# Side-chain choices in a minibinder for a thioredoxin-like fold protein

The target is a thioredoxin-like fold domain-containing protein from Desulfovibrionaceae, and the sequence shown may be one domain of it. The binding site spans a strand, neighboring loops and a helix that mixes aromatic and polar side chains.

Target sequence: METLQIIILDPNTNNAQHAATRLRTLLKKKDLSAFVQEVTCYLEISRQGLNGKTPVIAVNGKNFQCKNLSFELLEQFAQWLASNIND

The starting 76-residue minibinder: STLKEIKSVAKKFKGSDVADFIINMVEGAMNPGSAVSFSLKDVASFTLAFVKINKGLDPVKLRELKRLAKELLAES

In silico complex, binder last:
Amino acid sequence: METLQIIILDPNTNNAQHAATRLRTLLKKKDLSAFVQEVTCYLEISRQGLNGKTPVIAVNGKNFQCKNLSFELLEQFAQWLASNIND
Amino acid sequence: STLKEIKSVAKKFKGSDVADFIINMVEGAMNPGSAVSFSLKDVASFTLAFVKINKGLDPVKLRELKRLAKELLAES
């Protein structure tokens, strides 16, 4: 099983930290190997072309724009990864 | 288009952050030059997962999303 490379991009540091912690827990419960990072630096987010599009969850370099990082979204996102994106 | 139809049905699930995420994926798929671009397969598979997980929501709308997502997979 390959390790998923996940980045949470959000200039709001508390949002990014809480979402990353929650997502790590959810992915562990699904028995998925994942490395979750946070990117909160505005300049880095802008360099990636994501200014005005945060929060974003990047999975193996693919950007998934979110309205917010709610528990409901993170739960379904983790379930979807467990079921469907393992290619 | 199937993508526009999925967006239209997803908008009917008010208060769902996950339905809002489906809407964002559709918009990203329609804008292939953006940093948040998605394949038709991504939209379809996430939409099917939504239908599978949220069986307690409006069954008519869920059935329509399921039909549209399957149709989108056939196009991809």
């Amino acid at each position: 099983m390959e390790t998923l490379q996940i980045i949470i991009l959000d200039p709001n540091t508390n949002n990014a930290q809480h979402a990353a912690t929650r997502l790590r827990t959810l992915l562990k419960k699904k028995d998925l190997s994942a490395f979750v990072q946070e990117v909160t630096c505005y300049l880095e987010i802008s360099r990636q072309g994501l200014n005005g599009k945060t929060p974003v969850i990047a999975v193996n370099g693919k950007n998934f724009q979110c309205k917010n990082l709610s528990f409901e979204l993170l739960e379904q996102f983790a379930q979807w990864l467990a079921s469907n994106i393992n290619d | 288009s199937t993508l526009k139809e999925i967006k239209s049905v997803a908008k009917k699930f008010k208060g769902s952050d996950v339905a809002d995420f489906i809407i964002n994926m559709v918009e990203g798929a329609m804008n292939p030059g953006s940093a948040v671009s998605f394949s038709l397969k991504d939209v379809a598979s996430f939409t099917l997962a939504f239908v599978k997980i949220n069986k307690g929501l409006d069954p008519v709308k869920l059935r329509e999303l399921k039909r549209l997502a399957k149709e989108l997979l056939a196009e991809s």

All structures and outcomes here come from computation rather than measurement. Each mutant is built on the running best, initially the starting design, and compared with it.

## A49N

Does A49N, in the binder's third helix, reduce the predicted affinity? No, it raises it greatly. Ala49 only grazes the target's Gln76 and Trp80, whereas Asn49 rests against Trp80. The binder's Phe46 and Phe50 meanwhile stop packing against Gln76. A short amide plausibly reaches the indole ring while suiting its polar surroundings. A49N is carried forward.

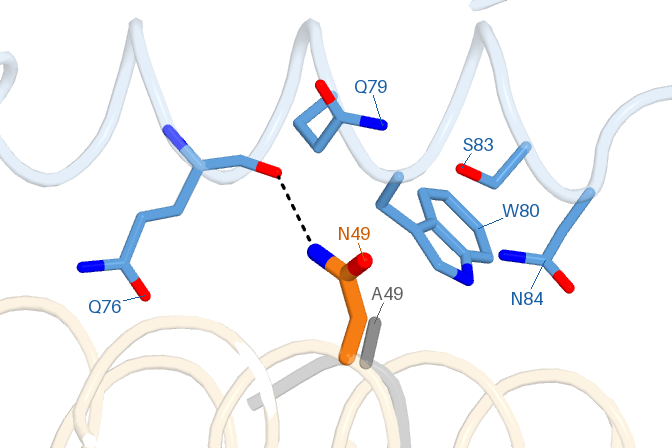
A49N near target Gln76 and Trp80, with the old side chain gray, the new one orange and target residues blue. Throughout, dashed lines are the polar contacts of just the one model drawn; only those that persist from model to model count as bonds in the text.

## A10L

Would A10L, in the first helix, leave the binder binding any differently? Yes, it is predicted to bind far more weakly. Neither Ala10 nor Leu10 keeps contact with the target. Elsewhere, binder Val18 gains packing against target Leu73, and binder Asn54 loses its hydrogen bond to target Gln76. The extra bulk may disturb the binder's own fold, though the contacts cannot establish that. Ala10 stays.

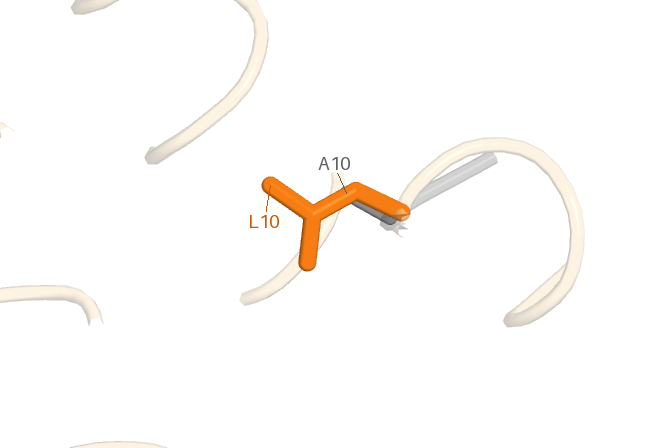
A10L, with no target residue near enough to draw.

## S45Y and N49Q

Which direction does affinity move with S45Y and N49Q, both in the third helix? Downward, in the prediction. Ser45 hydrogen-bonds to target Trp80, while Tyr45 merely brushes Trp80 and Asn84. Gln49 packs against the target's Gln79 as well as Trp80 and bonds to the backbone of Gln76 and Trp80. However, binder Met25 and Phe46 lose their packing against target Phe64 and Phe77, respectively. That lost hydrophobic contact may outweigh the new bonds. Neither substitution can be blamed alone, and both are dropped.

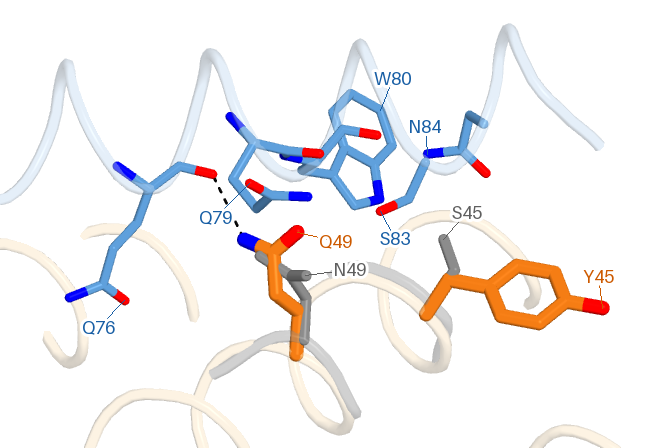
S45Y and N49Q beside target Gln76, Gln79, Trp80 and Asn84.

## N49Y and F50I

Are N49Y and F50I, neighbors in the third helix, tolerated without loss of affinity? No, predicted affinity falls sharply. Tyr49 keeps contact with target Trp80 and adds packing and a hydrogen bond to Gln79. Ile50 presses against target Gln76, which Phe50 only skims. Yet binder Met25 leaves target Phe64, and binder Ile53 leaves Gln79. The pair may shift how the helix sits, and it is not kept.

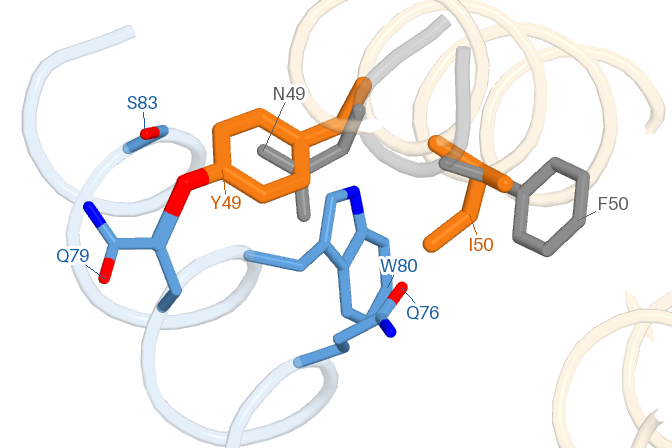
N49Y and F50I with target Gln76, Gln79 and Trp80.

## F21L

Should the F21L mutant, altered in the second helix, bind worse than the running best? No, it is predicted to bind better. Phe21 touches the target's Phe64, Gln65, Cys66, Leu73 and Phe77, while Leu21 keeps Phe64, Cys66 and Leu73. Binder Asp17 and Val18 now also reach Leu73, and Asp17 packs against target Asn68. The smaller hydrophobic side chain seems to let its neighbors settle closer. F21L joins the running best.

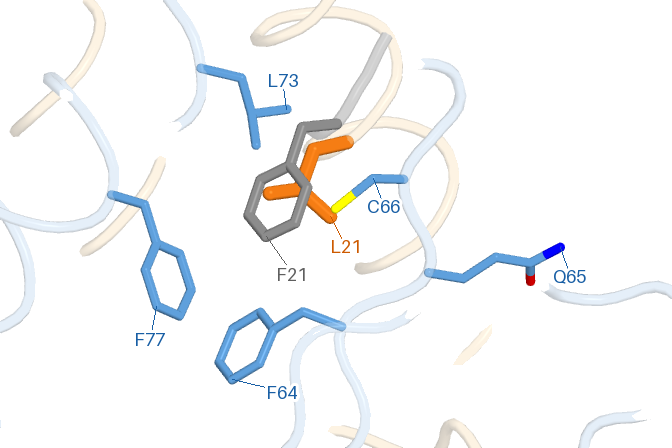
F21L among target Phe64, Cys66, Leu73 and Phe77.

## S45W

Would S45W be a step backward? No, the predicted affinity more or less stands still. Trp45 gives up serine's hydrogen bond to target Trp80 and hardly touches that ring. The bond that binder Asn49 makes to the target's Gln76 backbone in the running best also goes. New hydrogen bonds from binder Ser16 and Asp17 to target Glu72 may compensate. Ser45 is retained.

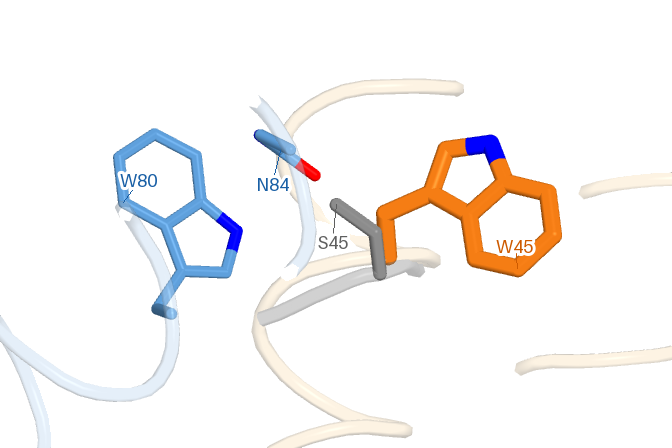
S45W next to target Trp80 and Asn84.

## N49E

Does N49E reduce the binder's affinity? Yes, the computed affinity drops. Glu49 still lies against target Trp80, adds packing with Gln79 and hydrogen-bonds to Ser83, but lacks asparagine's bond to the Gln76 backbone. Since S45W loses that bond without an evident net cost, glutamate's greater length or its charge may also matter. Asn49 stays.

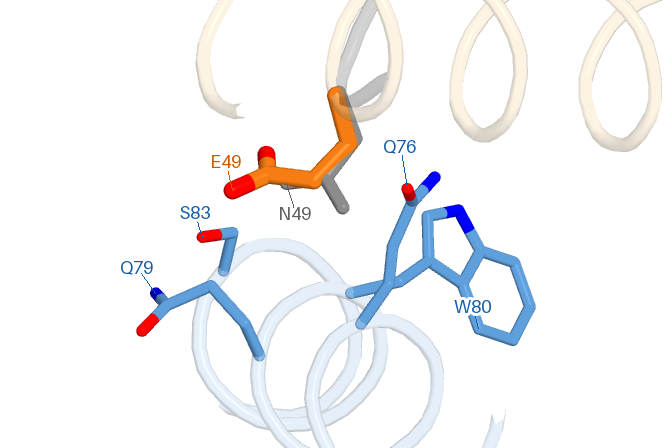
N49E with target Gln76, Gln79, Trp80 and Ser83.

## L21I

Would L21I make the binder behave any differently from the running best? Yes, modelled binding is much weaker. Ile21 holds on to the target's Cys66 and Leu73 but loses Phe64, and binder Asn49 loses its bond to the target backbone. Isoleucine matches leucine in size but branches closer to the main chain, so shape is the likely difficulty. Leu21 remains.

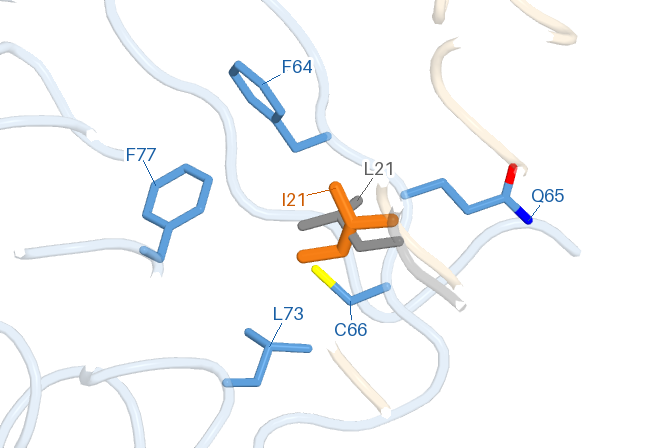
L21I among target Phe64, Cys66, Leu73 and Phe77.

## L21N

Which way does affinity move with L21N? Steeply downward, by prediction. Of leucine's target partners, Asn21 retains only Leu73. Binder Asp17 loses its own contact with Leu73, and binder Asn24 its hydrogen bond to the target's Gln65 backbone. An amide is probably a poor match for this nonpolar patch, where shedding water earns it no hydrogen bond. The mutant is set aside.

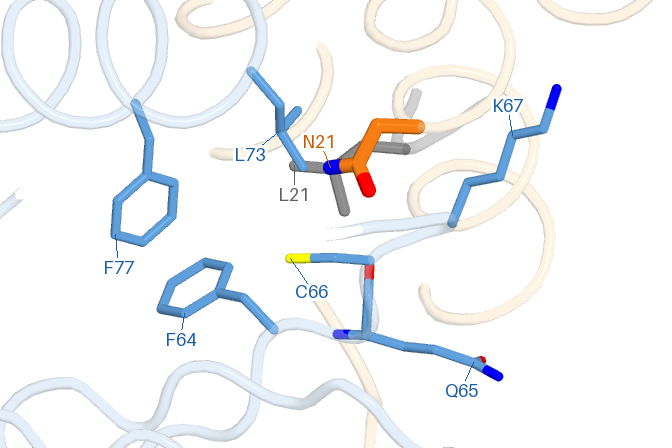
L21N near target Phe64, Cys66, Lys67 and Leu73.

## D42W and F46Y

Can the third helix take D42W and F46Y without loss of affinity? No, affinity is predicted to fall. Trp42 trades aspartate's salt bridge with target Lys62 for packing against Phe64 and Trp80. Tyr46 keeps phenylalanine's contact with target Trp80 but not with Phe77. Either the missing charge pair or a hydroxyl among aromatic rings could be responsible, and this mutant cannot separate them. Neither substitution is kept.

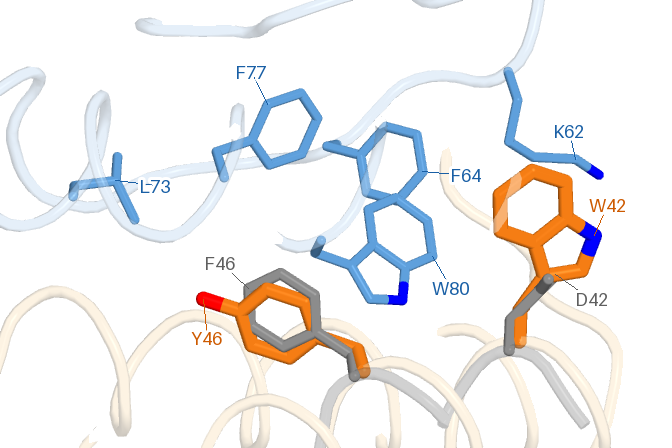
D42W and F46Y with target Lys62, Phe64, Trp80 and Phe77.

## F46R

In deciding what to keep, should we expect F46R to bind worse than the running best? Yes, it is predicted to be far worse. Phe46 nestles against the target's Phe77 and Trp80. The mutant cannot be placed reliably on the target, so Arg46's contacts are unknown. A flexible, charged side chain presumably suits this aromatic surface poorly. Phe46 stays.

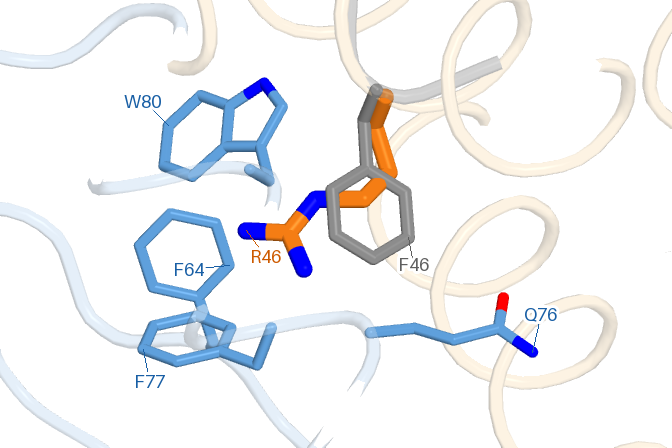
F46R laid onto the running best's pose, near target Phe64, Phe77 and Trp80.

## S16N and F38Q

Would the loop substitutions S16N and F38Q be a step backward? No, they are a predicted step forward. Ser16 has no lasting target contact, and Asn16 just grazes target Glu72. Gln38 preserves phenylalanine's packing against the target's Lys62 and Phe64 and adds a hydrogen bond to the Asn63 backbone. Binder Leu21 also exchanges target Phe64 for Phe77. An amide pairing with the strand's backbone is an attractive explanation, but neither substitution is tested alone. Both are carried forward.

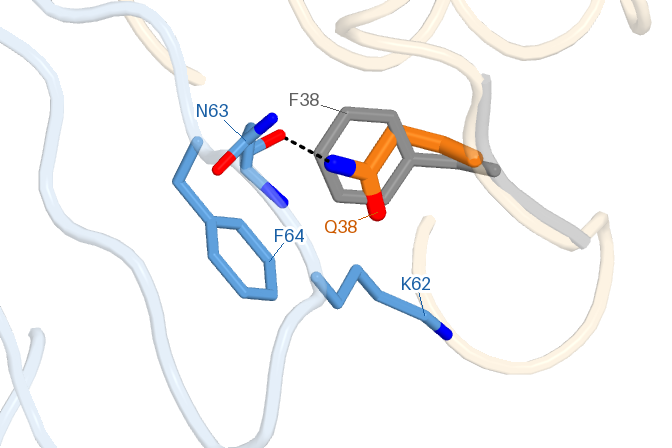
F38Q beside target Lys62, Asn63 and Phe64.

## K52N

Does K52N, in the third helix, reduce affinity? No, it leaves the predicted affinity about as it is. Neither Lys52 nor Asn52 steadily touches the target, so removing the charge apparently costs the interface little. The running best keeps Lys52.

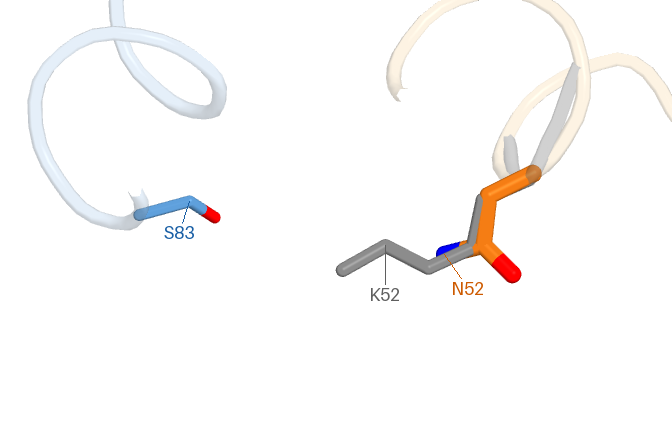
K52N with target Ser83.

## A35T

Would A35T, in the loop before the third helix, change how strongly the binder binds? No, modelled binding is essentially the same. Thr35 adds packing and a hydrogen bond to the backbone of target Gly49, while its own backbone bonds to target Asn63 just as alanine's does. The added bond may simply replace one with water. Ala35 is retained.

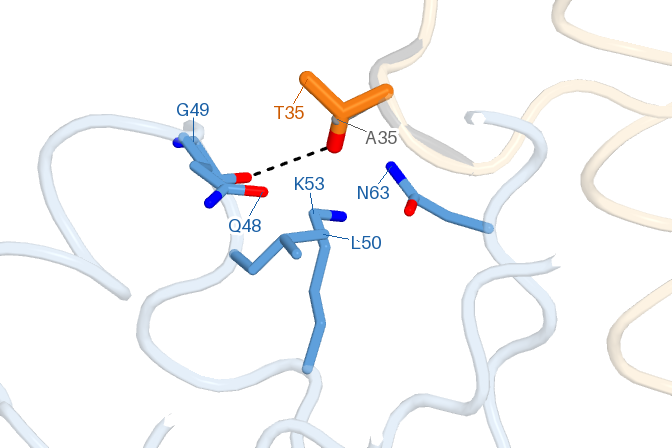
A35T near target Gly49, Lys53 and Asn63.

## D20E

Which direction does affinity move with D20E, in the second helix? Nowhere much, as the prediction stays put. Asp20 and Glu20 both lie against target Lys67. The negative charge is preserved, and a flexible lysine can probably accommodate either length. Asp20 stays.

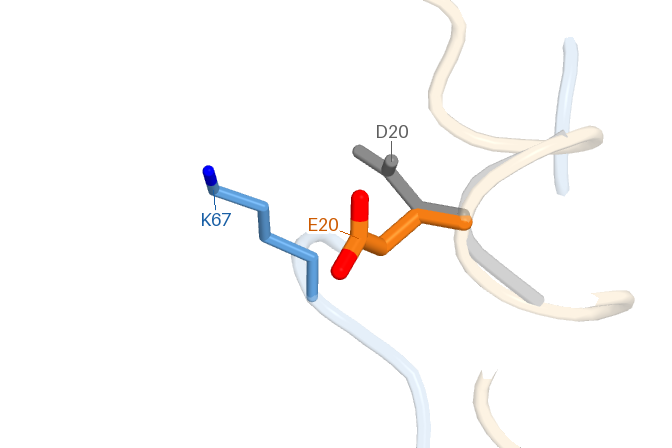
D20E beside target Lys67.

## L21S and N49L

Are L21S and N49L tolerated together? No, computed affinity is lost. Leu21 packs against the target's Cys66, Leu73 and Phe77, whereas Ser21 scarcely reaches Cys66, Lys67 and Leu73. Leu49 covers the target's Gln76, Gln79 and Trp80 but cannot make asparagine's hydrogen bond. The other mutants at these positions suggest that either substitution could contribute. Neither is kept.

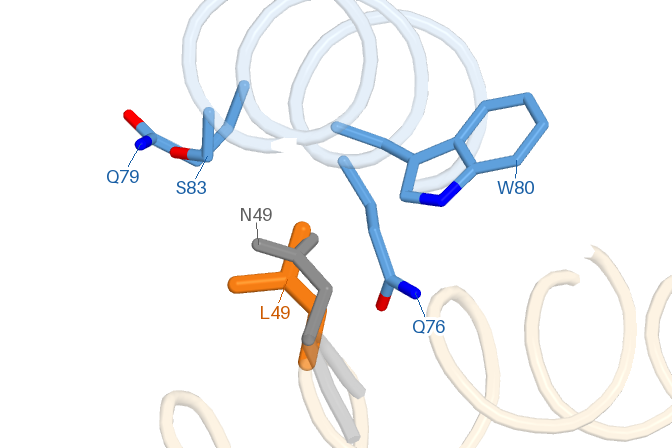
N49L with target Gln76, Gln79 and Trp80.

## I53M

Should I53M, at the end of the third helix, bind worse than the running best? No, it is expected to bind about equally well. Ile53 and Met53 both rest on the target's Gln76 and Gln79, whose flexible side chains seem to accept either shape. Binder Val18 loses contact with target Glu72 at no apparent cost. Ile53 remains.

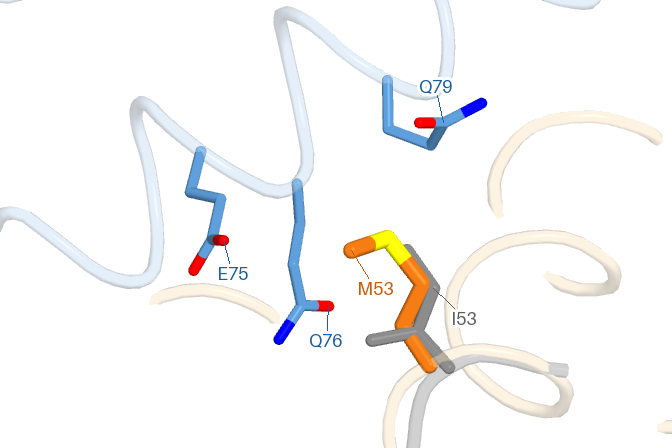
I53M near target Glu75, Gln76 and Gln79.

## S16N, F21L, F38Q and A49N together

The overall best design carries these four substitutions. Its interface is modelled with confidence, and it is predicted to bind far better than the starting design.

Its sequence: STLKEIKSVAKKFKGNDVADLIINMVEGAMNPGSAVSQSLKDVASFTLNFVKINKGLDPVKLRELKRLAKELLAES

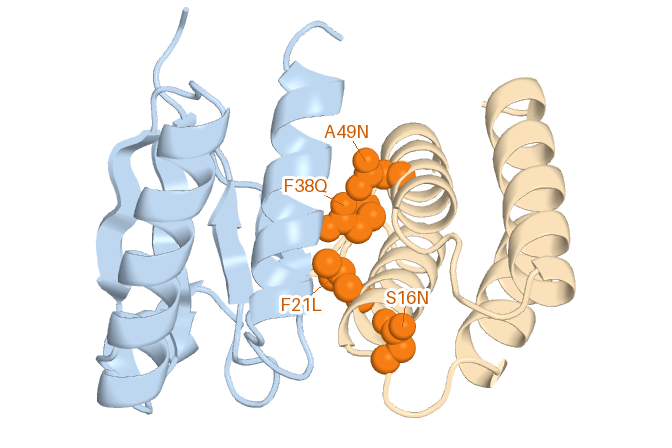
The whole complex, with the target pale blue, the binder pale orange and the side chains changed by S16N, F21L, F38Q and A49N as orange spheres.

## What this target wants from a binder

The predictions favor well-fitted hydrophobic side chains at the center of the site. Binder position 21 does best with leucine against the target's Cys66, Leu73 and Phe77. Phenylalanine fares worse there, and isoleucine and asparagine far worse. Position 46 favors phenylalanine against target Phe77 and Trp80.

Around that center, the favored side chains are polar. Binder Asn49 lies on target Trp80 and bonds to the Gln76 backbone. Binder Gln38, favored in combination with Asn16, bonds to the target's strand. The best design also retains binder Asp42 for the salt bridge with target Lys62, although its contribution is never isolated. Binder positions 20, 35, 45, 52 and 53 each accept a single substitution with little predicted change.

The predictions argue against asparagine or early branching at binder position 21, arginine at 46, alanine or glutamate at 49, and leucine at 10, even though that position lies away from the target. Extra contact alone is a poor guide, since every mutant with a residue larger than asparagine at 49 touches more of the target there, yet is predicted to bind worse.